# Editing a minibinder against a glucose-specific EIIA protein

The starting design is a 66-residue, three-helix minibinder that rests its first and third helices against the PTS system glucose-specific EIIA component. All structures and binding outcomes here are computed predictions, and none comes from an experiment.

Target sequence: MFGFFKRKRRDVFSPVDGQLLTLESVDDEVFSQRMAGDGLAILPVGEVFTAPIDGVVTKIFSTNHAYSVKSDQDLEVMVHIGLETVALKGEGFERLAQEGDEVKAGDPIIKADLNYIKAHAKDIVTPILITDESKYEAIDKNTNVVITGDAIMEVI

Starting design: SDREKLERFEKELEKLLEKYRKGVTKEAVKEMISKIEDLIEELSEEFREEAERLKRVLERMLKMVR

This is the structural model for those sequences.
């Protein structure tokens, strides 16, 4: 009963093990100027990229370098694996889920060959973007090193 | 304190991750794994889970370094 009038906490979870970074530090103006959405970035050390929230996979780009999940509360999060990775035309990426799949945070979506990306694209740094224009706060942590499933942002 | 030991290790790991972005040797990653393994043996149970998570990140790095 009392939870009916209380706003639910809406966390975004890290899609991969790595080091959290600010969007401002990303060497791509589309991301660093928040033209594609607000959020964080991660320097990944894992190759399996997972759902950042519970919801439905609404988009996996045809080149498999980016995907979006939308919750039943209209929160939408995009994970864009690497920089300029659309130009790889799908090479180095393996689709592990399909558009329309119902997922939980931590469920595998895309496997990416990070060494291939380092060799053939601009960077492995991966923007994690809230694309529905919700406001958020980064979750305070003792270290910017995280693993898959750690909460990284709280949507306000 | 155990918190301070972890914080010092976390700062070293952050520096290693900066090098990882540009290139790092397997030897450097293995040295960090050895350090966290020693630290895990020293830590109280309260802090071991946190240290095991850092070790997981290092082990993933090791698999990716050429």
């Amino acid at each position: 009963m009392f939870g009916f009038f209380k706003r639910k906490r809406r966390d975004v979870f890290s899609p991969v093990d790595g080091q959290l970074l600010t969007l401002e530090s990303v060497d791509d103006e589309v991301f660093s100027q928040r033209m594609a959405g607000d959020g964080l970035a991660i320097l990944p050390v894992g190759e399996v990229f997972t759902a950042p929230i519970d919801g439905v996979v609404t988009k996996i780009f045809s080149t498999n370098h980016a995907y979006s999940v939308k919750s039943d509360q209209d929160l939408e999060v995009m994970v864009h694996i690497g920089l300029e990775t659309v130009a790889l035309k799908g090479e180095g990426f393996e689709r592990l889920a399909q558009e329309g799949d119902e997922v939980k945070a931590g469920d595998p979506i895309i496997k990416a060959d990070l060494n291939y990306i380092k060799a053939h694209a601009k960077d492995i740094v991966t923007p994690i973007l809230i694309t529905d224009e919700s406001k958020y706060e980064a979750i305070d942590k003792n270290t910017n090193v995280v693993i898959t499933g750690d909460a990284i942002m709280e949507v306000i | 304190s155990d918190r301070e030991k972890l914080e010092r290790f976390e700062k070293e790991l952050e520096k290693l991750l900066e090098k990882y972005r540009k290139g790092v040797t397997k030897e450097a990653v293995k040295e960090m794994i050895s350090k966290i393994e020693d630290l895990i043996e020293e830590l109280s149970e309260e802090f071991r889970e946190e240290a095991e998570r850092l070790k997981r990140v290092l082990e993933r790095m090791l698999k990716m370094v050429r």

Binder residues Tyr20, Val57, Met61 and Met64 gather around Val45, on a target loop. Nearby, binder Arg21 forms a salt bridge with target Asp123, Arg53 with target Asp150, and Arg56 and Arg60 with target Asp17. Each mutant is compared with the baseline, the best design so far.

## 1. V57I

Problem: Would V57I be a step backward for this binder?

Solution: Yes, predicted binding worsens. In helix 3, Val57 lies against target Val45 and Val145, and isoleucine also reaches target Asp17 and Ile147. However, binder Arg56 loses its salt bridge and Tyr20 its hydrogen bond to the target's Pro44 backbone, suggesting that the added bulk disturbs the fit.

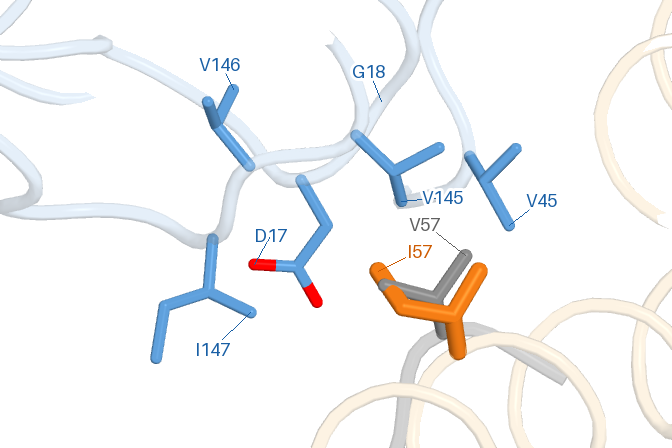
V57I, with the old side chain gray, the new one orange, and target residues including Val45, Val145 and Ile147 blue. The close-ups each come from a single predicted structure, whose polar contacts are dashed; the text follows the consensus of the predictions, so the two can differ.

## 2. L17F

Problem: Would L17F be considered an affinity-maturing change?

Solution: Yes, predicted affinity rises, and this mutant becomes the baseline. Leu17, in helix 1, touches target Gln19, while phenylalanine extends to target Val45 and Val145 as well. The ring probably covers more hydrophobic surface, outweighing a lost hydrogen bond from binder Glu14 to target Thr143.

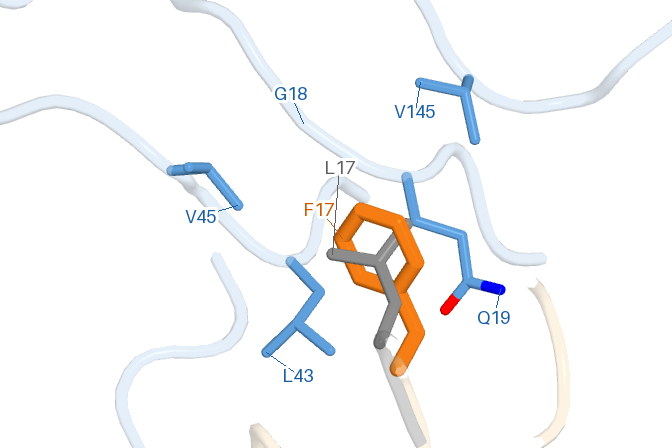
L17F beside target Gln19, Val45 and Val145.

## 3. E10Q, E14Q and M64L

Problem: What is the call on E10Q, E14Q and M64L: keep, cut or indifferent?

Solution: Keep; modelled binding improves, and all three enter the baseline. The glutamines remove negative charge from helix 1 and only graze the target. In helix 3, Leu64 stays on target Val45 and trades target Gly46 and Leu114 for Glu47. Less negative charge may suit this acidic surface, but no edit can be credited individually.

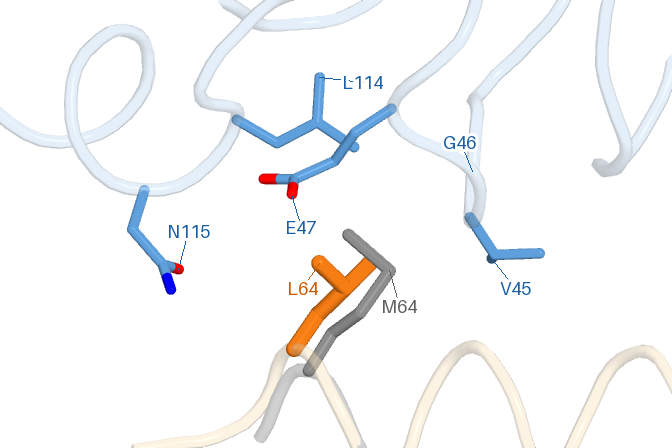
M64L beside target Val45, Glu47 and Asn115.

## 4. Q10L, V57Y and L64A

Problem: Do Q10L, V57Y and L64A leave binding intact?

Solution: No, predicted binding is severely impaired. The mutant cannot be placed reliably, so its contacts are unknown. Tyrosine may be too large where binder Val57 meets target Val145, and alanine may be too short to cover target Val45.

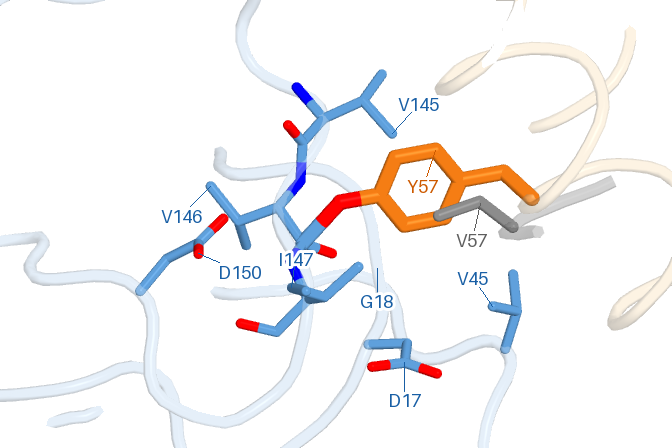
V57Y with target Asp17, Val45, Val145 and Ile147.

## 5. V57T, M61E and L64M

Problem: Say we build in V57T, M61E and L64M. Gain, loss or no real change?

Solution: A large predicted loss, with no dependable bound arrangement. Binder Val57 and Met61 normally cover target Val145 and Val45, respectively, and these nonpolar partners offer nothing to a hydroxyl or carboxylate. Since earlier baselines accommodate Met64, the polar edits are the likelier causes.

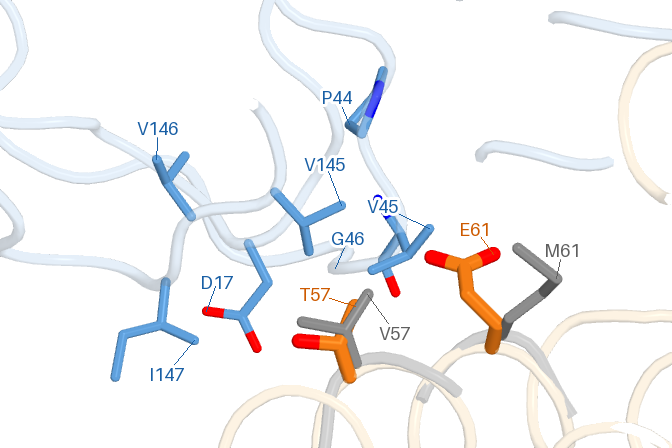
V57T and M61E laid onto the earlier pose, near target Val45 and Val145.

## 6. E50Y and R53M

Problem: Does binding survive E50Y and R53M intact?

Solution: No, it weakens sharply in the prediction. In helix 3, Tyr50 gains a hydrogen bond to target Thr143. Met53 still touches target Ile147 but cannot replace arginine's salt bridge to target Asp150, and binder Arg56 slips off Ile147. The missing charge pair is a plausible cause, though neither edit is isolated.

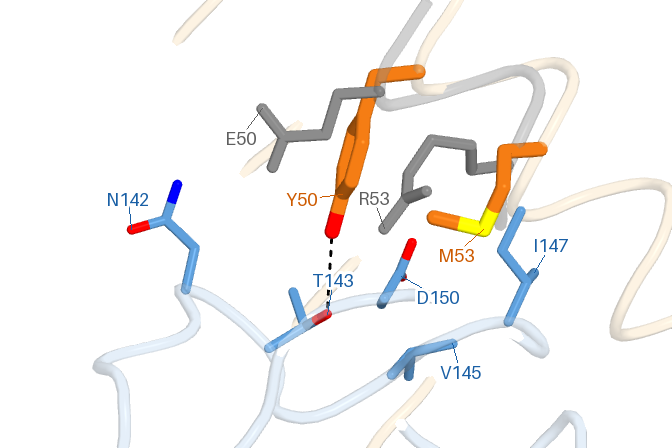
R53M and E50Y near target Thr143, Ile147 and Asp150.

## 7. F17S and L64E

Problem: Would F17S with L64E be a step backward?

Solution: Yes, a long one for predicted binding. Binder Ser17 hydrogen-bonds to target Gln19 but gives up the ring's contacts with target Val45 and Val145. Binder Glu64 brings negative charge close to target Glu47. Lost packing and repulsion probably both contribute.

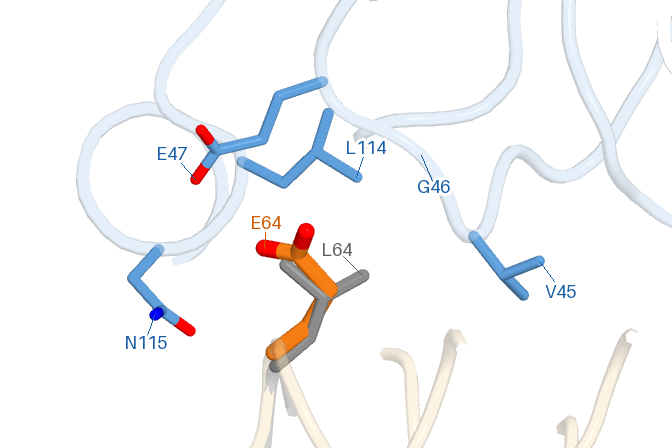
L64E beside target Val45, Glu47 and Asn115.

## 8. Y20W and R60Q

Problem: Would Y20W with R60Q count as affinity maturation?

Solution: Yes, computed affinity improves, and both join the baseline. In helix 1, Trp20 keeps tyrosine's contacts with target Leu43, Val45, Lys118 and Ile124, and its hydrogen bond to the Pro44 backbone. In helix 3, Gln60 stays on target Val45 but loses the salt bridge to target Asp17. The larger ring may fill its site better, although the contacts alone do not explain the gain.

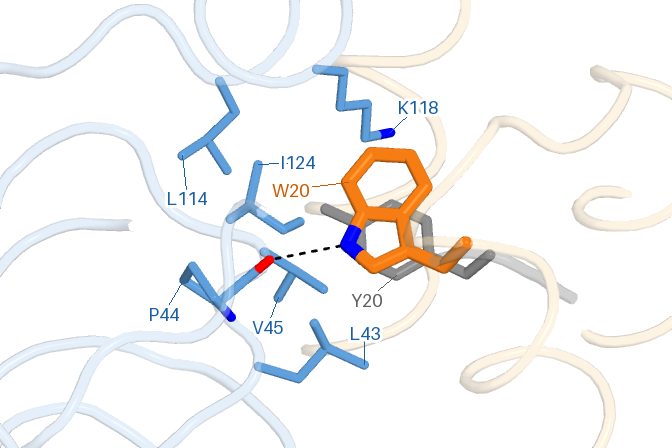
Y20W among target Leu43, Pro44, Lys118 and Ile124.

## 9. F9I, E50R and K63E

Problem: Keep, cut or indifferent on F9I, E50R and K63E?

Solution: Cut; predicted binding is far worse. Binder position 9 makes no lasting target contact either way. Arg50 gains a salt bridge to target Asp150, and the Glu63 backbone bonds to target Asn115. Yet binder Trp20 loses its bond to target Pro44, and Phe17 leaves target Leu43, so the new contacts may displace more valuable ones.

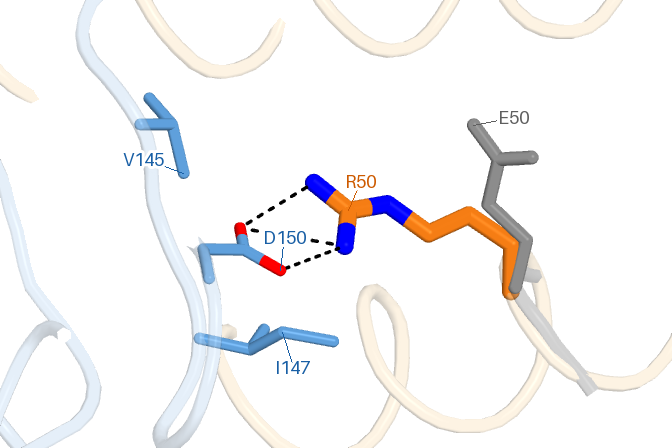
E50R near target Ile147 and Asp150, with the old binder laid onto the new pose.

## 10. K5R, E50R and L58A

Problem: Do K5R, E50R and L58A leave binding intact?

Solution: No, they impair modelled binding. Binder positions 5 and 58 have no stable hold on the target before or after. Arg50 again pairs with target Asp150 while helix 1 loses the same contacts with target Pro44 and Leu43, which casts suspicion on the shared edit.

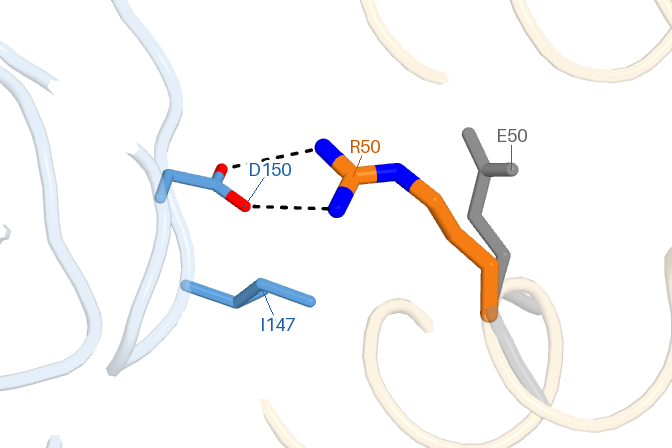
E50R beside target Ile147 and Asp150, with the old binder superimposed on the new pose.

## 11. K5R

Problem: Say we introduce K5R alone. Gain, loss or no real change?

Solution: No real change is predicted, and the baseline keeps Lys5. This helix 1 edit preserves positive charge away from the interface, so it is unlikely to explain the previous loss.

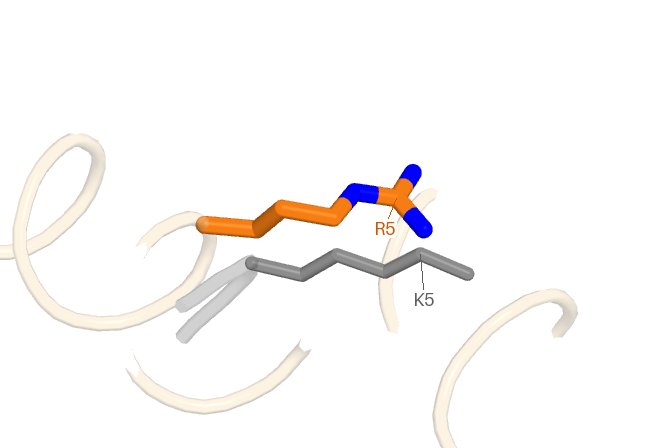
K5R, with no target residue close enough to draw.

## 12. E50R

Problem: Does binding survive E50R alone?

Solution: It is predicted to weaken. Binder Glu50 only brushes target Asn142 and Thr143, whereas arginine engages target Ile147 and Asp150. This edit suffices to rearrange the contacts of helix 1: Leu13 and Gln14 gain some, but Arg3 leaves target Asn142, Phe17 leaves target Leu43, and Trp20 loses its bond to target Pro44. The added salt bridge apparently cannot pay for that exchange.

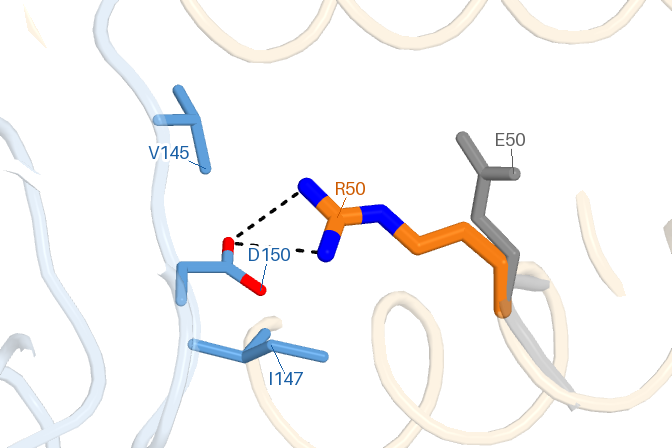
E50R with target Val145, Ile147 and Asp150, the old binder overlaid on the new pose.

## 13. L13G, R21W and V57Y

Problem: Would L13G, R21W and V57Y set this binder back?

Solution: Yes, predicted binding falls steeply, and no trustworthy placement emerges. Tryptophan cannot reproduce binder Arg21's salt bridge with target Asp123, glycine tends to destabilize helices, and Tyr57 may crowd target Val45 and Val145. Any of these could contribute.

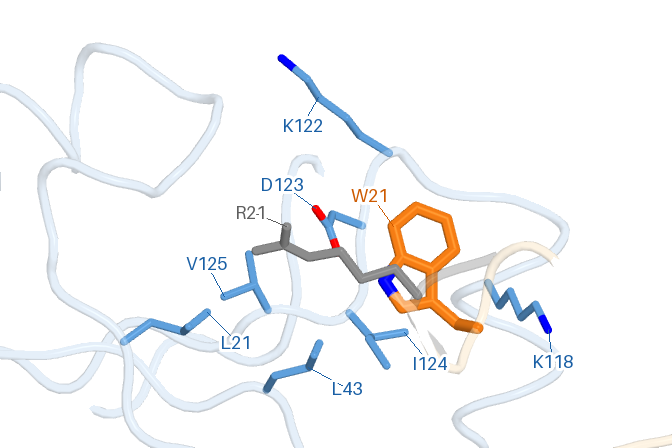
R21W near target Leu43, Asp123 and Ile124.

## 14. F17Y, Q60R and L64F

Problem: Would F17Y, Q60R and L64F mature affinity?

Solution: No, they greatly erode expected affinity and leave the binding geometry uncertain. Earlier baselines tolerate Arg60, so the aromatic edits are more suspect. Binder Tyr17 may bury a hydroxyl near target Leu43 and Val45, and Phe64 may be too bulky beside target Glu47.

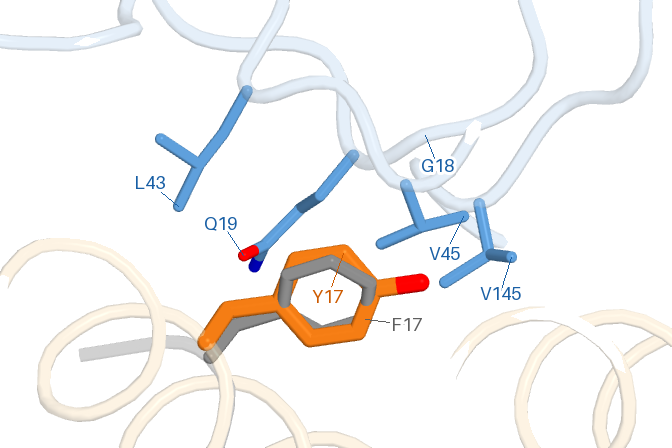
F17Y with target Gln19, Leu43 and Val45.

## 15. R66H

Problem: What is the call on R66H: keep, cut or indifferent?

Solution: Indifferent; predicted binding is flat, and Arg66 stays. Either side chain rests against target Asn115 from the binder's terminal loop, suggesting that this contact does not need arginine's charge.

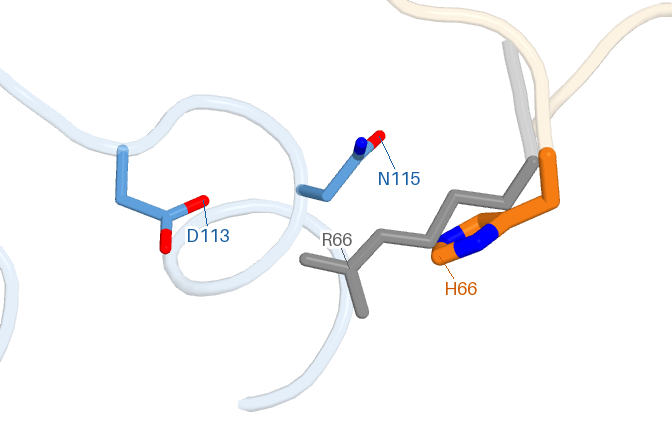
R66H beside target Asp113 and Asn115.

## 16. F17H

Problem: Does F17H leave binding intact?

Solution: No, computed binding suffers badly. Binder Phe17 lies against target Gly18, Gln19, Leu43 and Val45. Histidine retains the leucine and valine contacts and hydrogen-bonds to target Gln19 and the Pro44 backbone. Those bonds probably fail to repay the cost of removing a smaller, polar ring from water.

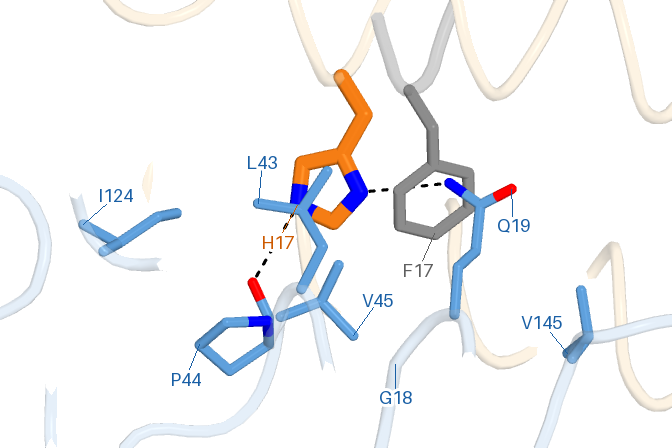
F17H among target Gln19, Leu43, Pro44 and Val45.

## 17. M32A and E50R

Problem: Say we combine M32A with E50R. Gain, loss or no real change?

Solution: A large predicted loss. The binder shifts on the target, and Arg50 again reaches target Asp150 with the familiar losses along helix 1. Position 32, in helix 2, has no persistent target contact. Since E50R alone costs less, alanine may weaken the binder's own packing.

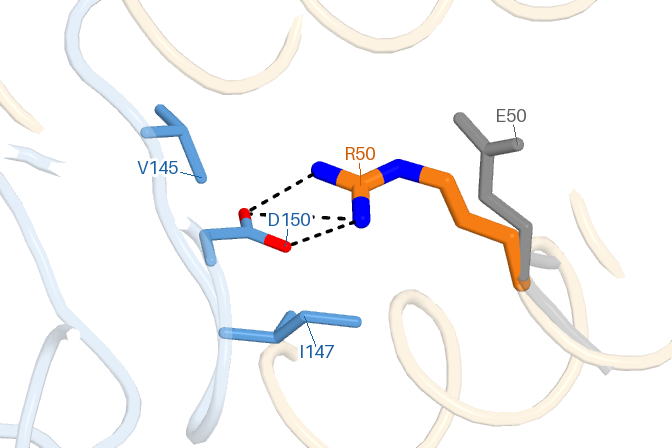
E50R near target Val145, Ile147 and Asp150, with the old binder fitted onto the new pose.

## 18. M61K

Problem: Does binding survive M61K intact?

Solution: No, it weakens drastically in the prediction, with no reliable docking position. Met61, in helix 3, covers target Val45. Lysine has a similar length but probably brings an unpaired charge into this hydrophobic contact, as glutamate may do in mutant 5.

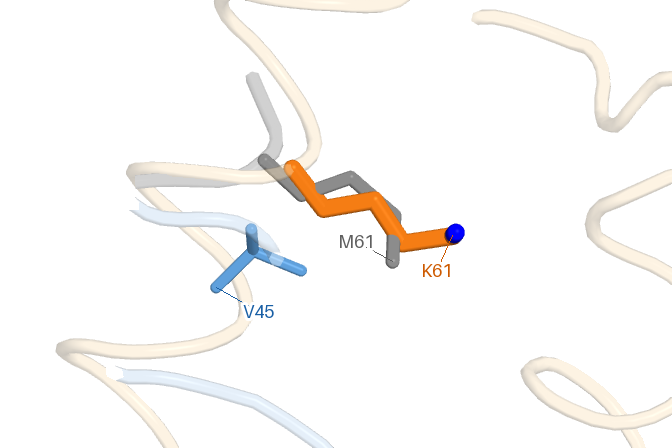
M61K beside target Val45.

## What this target wants

The best design is mutant 8, which carries E10Q, E14Q, L17F, Y20W, R60Q and M64L. It is predicted to bind far better than the start, with a confidently modelled interface.

Final design: SDREKLERFQKELQKLFEKWRKGVTKEAVKEMISKIEDLIEELSEEFREEAERLKRVLEQMLKLVR

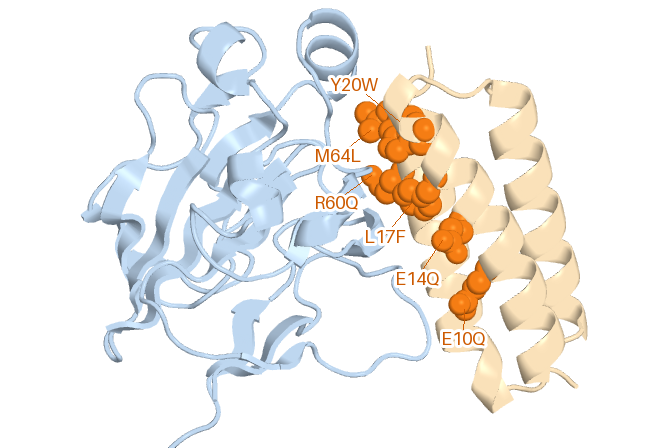
The final complex, with the target pale blue, the binder pale orange, and side chains that differ from the start as orange spheres.

The predictions favor hydrophobic cover over target Leu43, Val45 and Val145. On the binder, that means phenylalanine at 17, compact valine at 57 and uncharged methionine at 61. Position 20 suits an aromatic residue that can also hydrogen-bond to the target's Pro44 backbone. Binder Trp20, Leu64 and the glutamines at 10, 14 and 60 belong to favored combinations, though their separate effects are unknown.

Around that center, the best design keeps Arg21, Arg53 and Arg56 paired with target Asp123, Asp150 and Asp17, respectively. Binder positions 5 and 66 tolerate the edits tried.

The predictions argue against polar side chains at binder position 17, extra bulk at 57, charge at 61 and arginine at 50, and more tentatively against an acid facing target Glu47. They favor preserving the central hydrophobic fit over adding hydrogen bonds or salt bridges at its expense.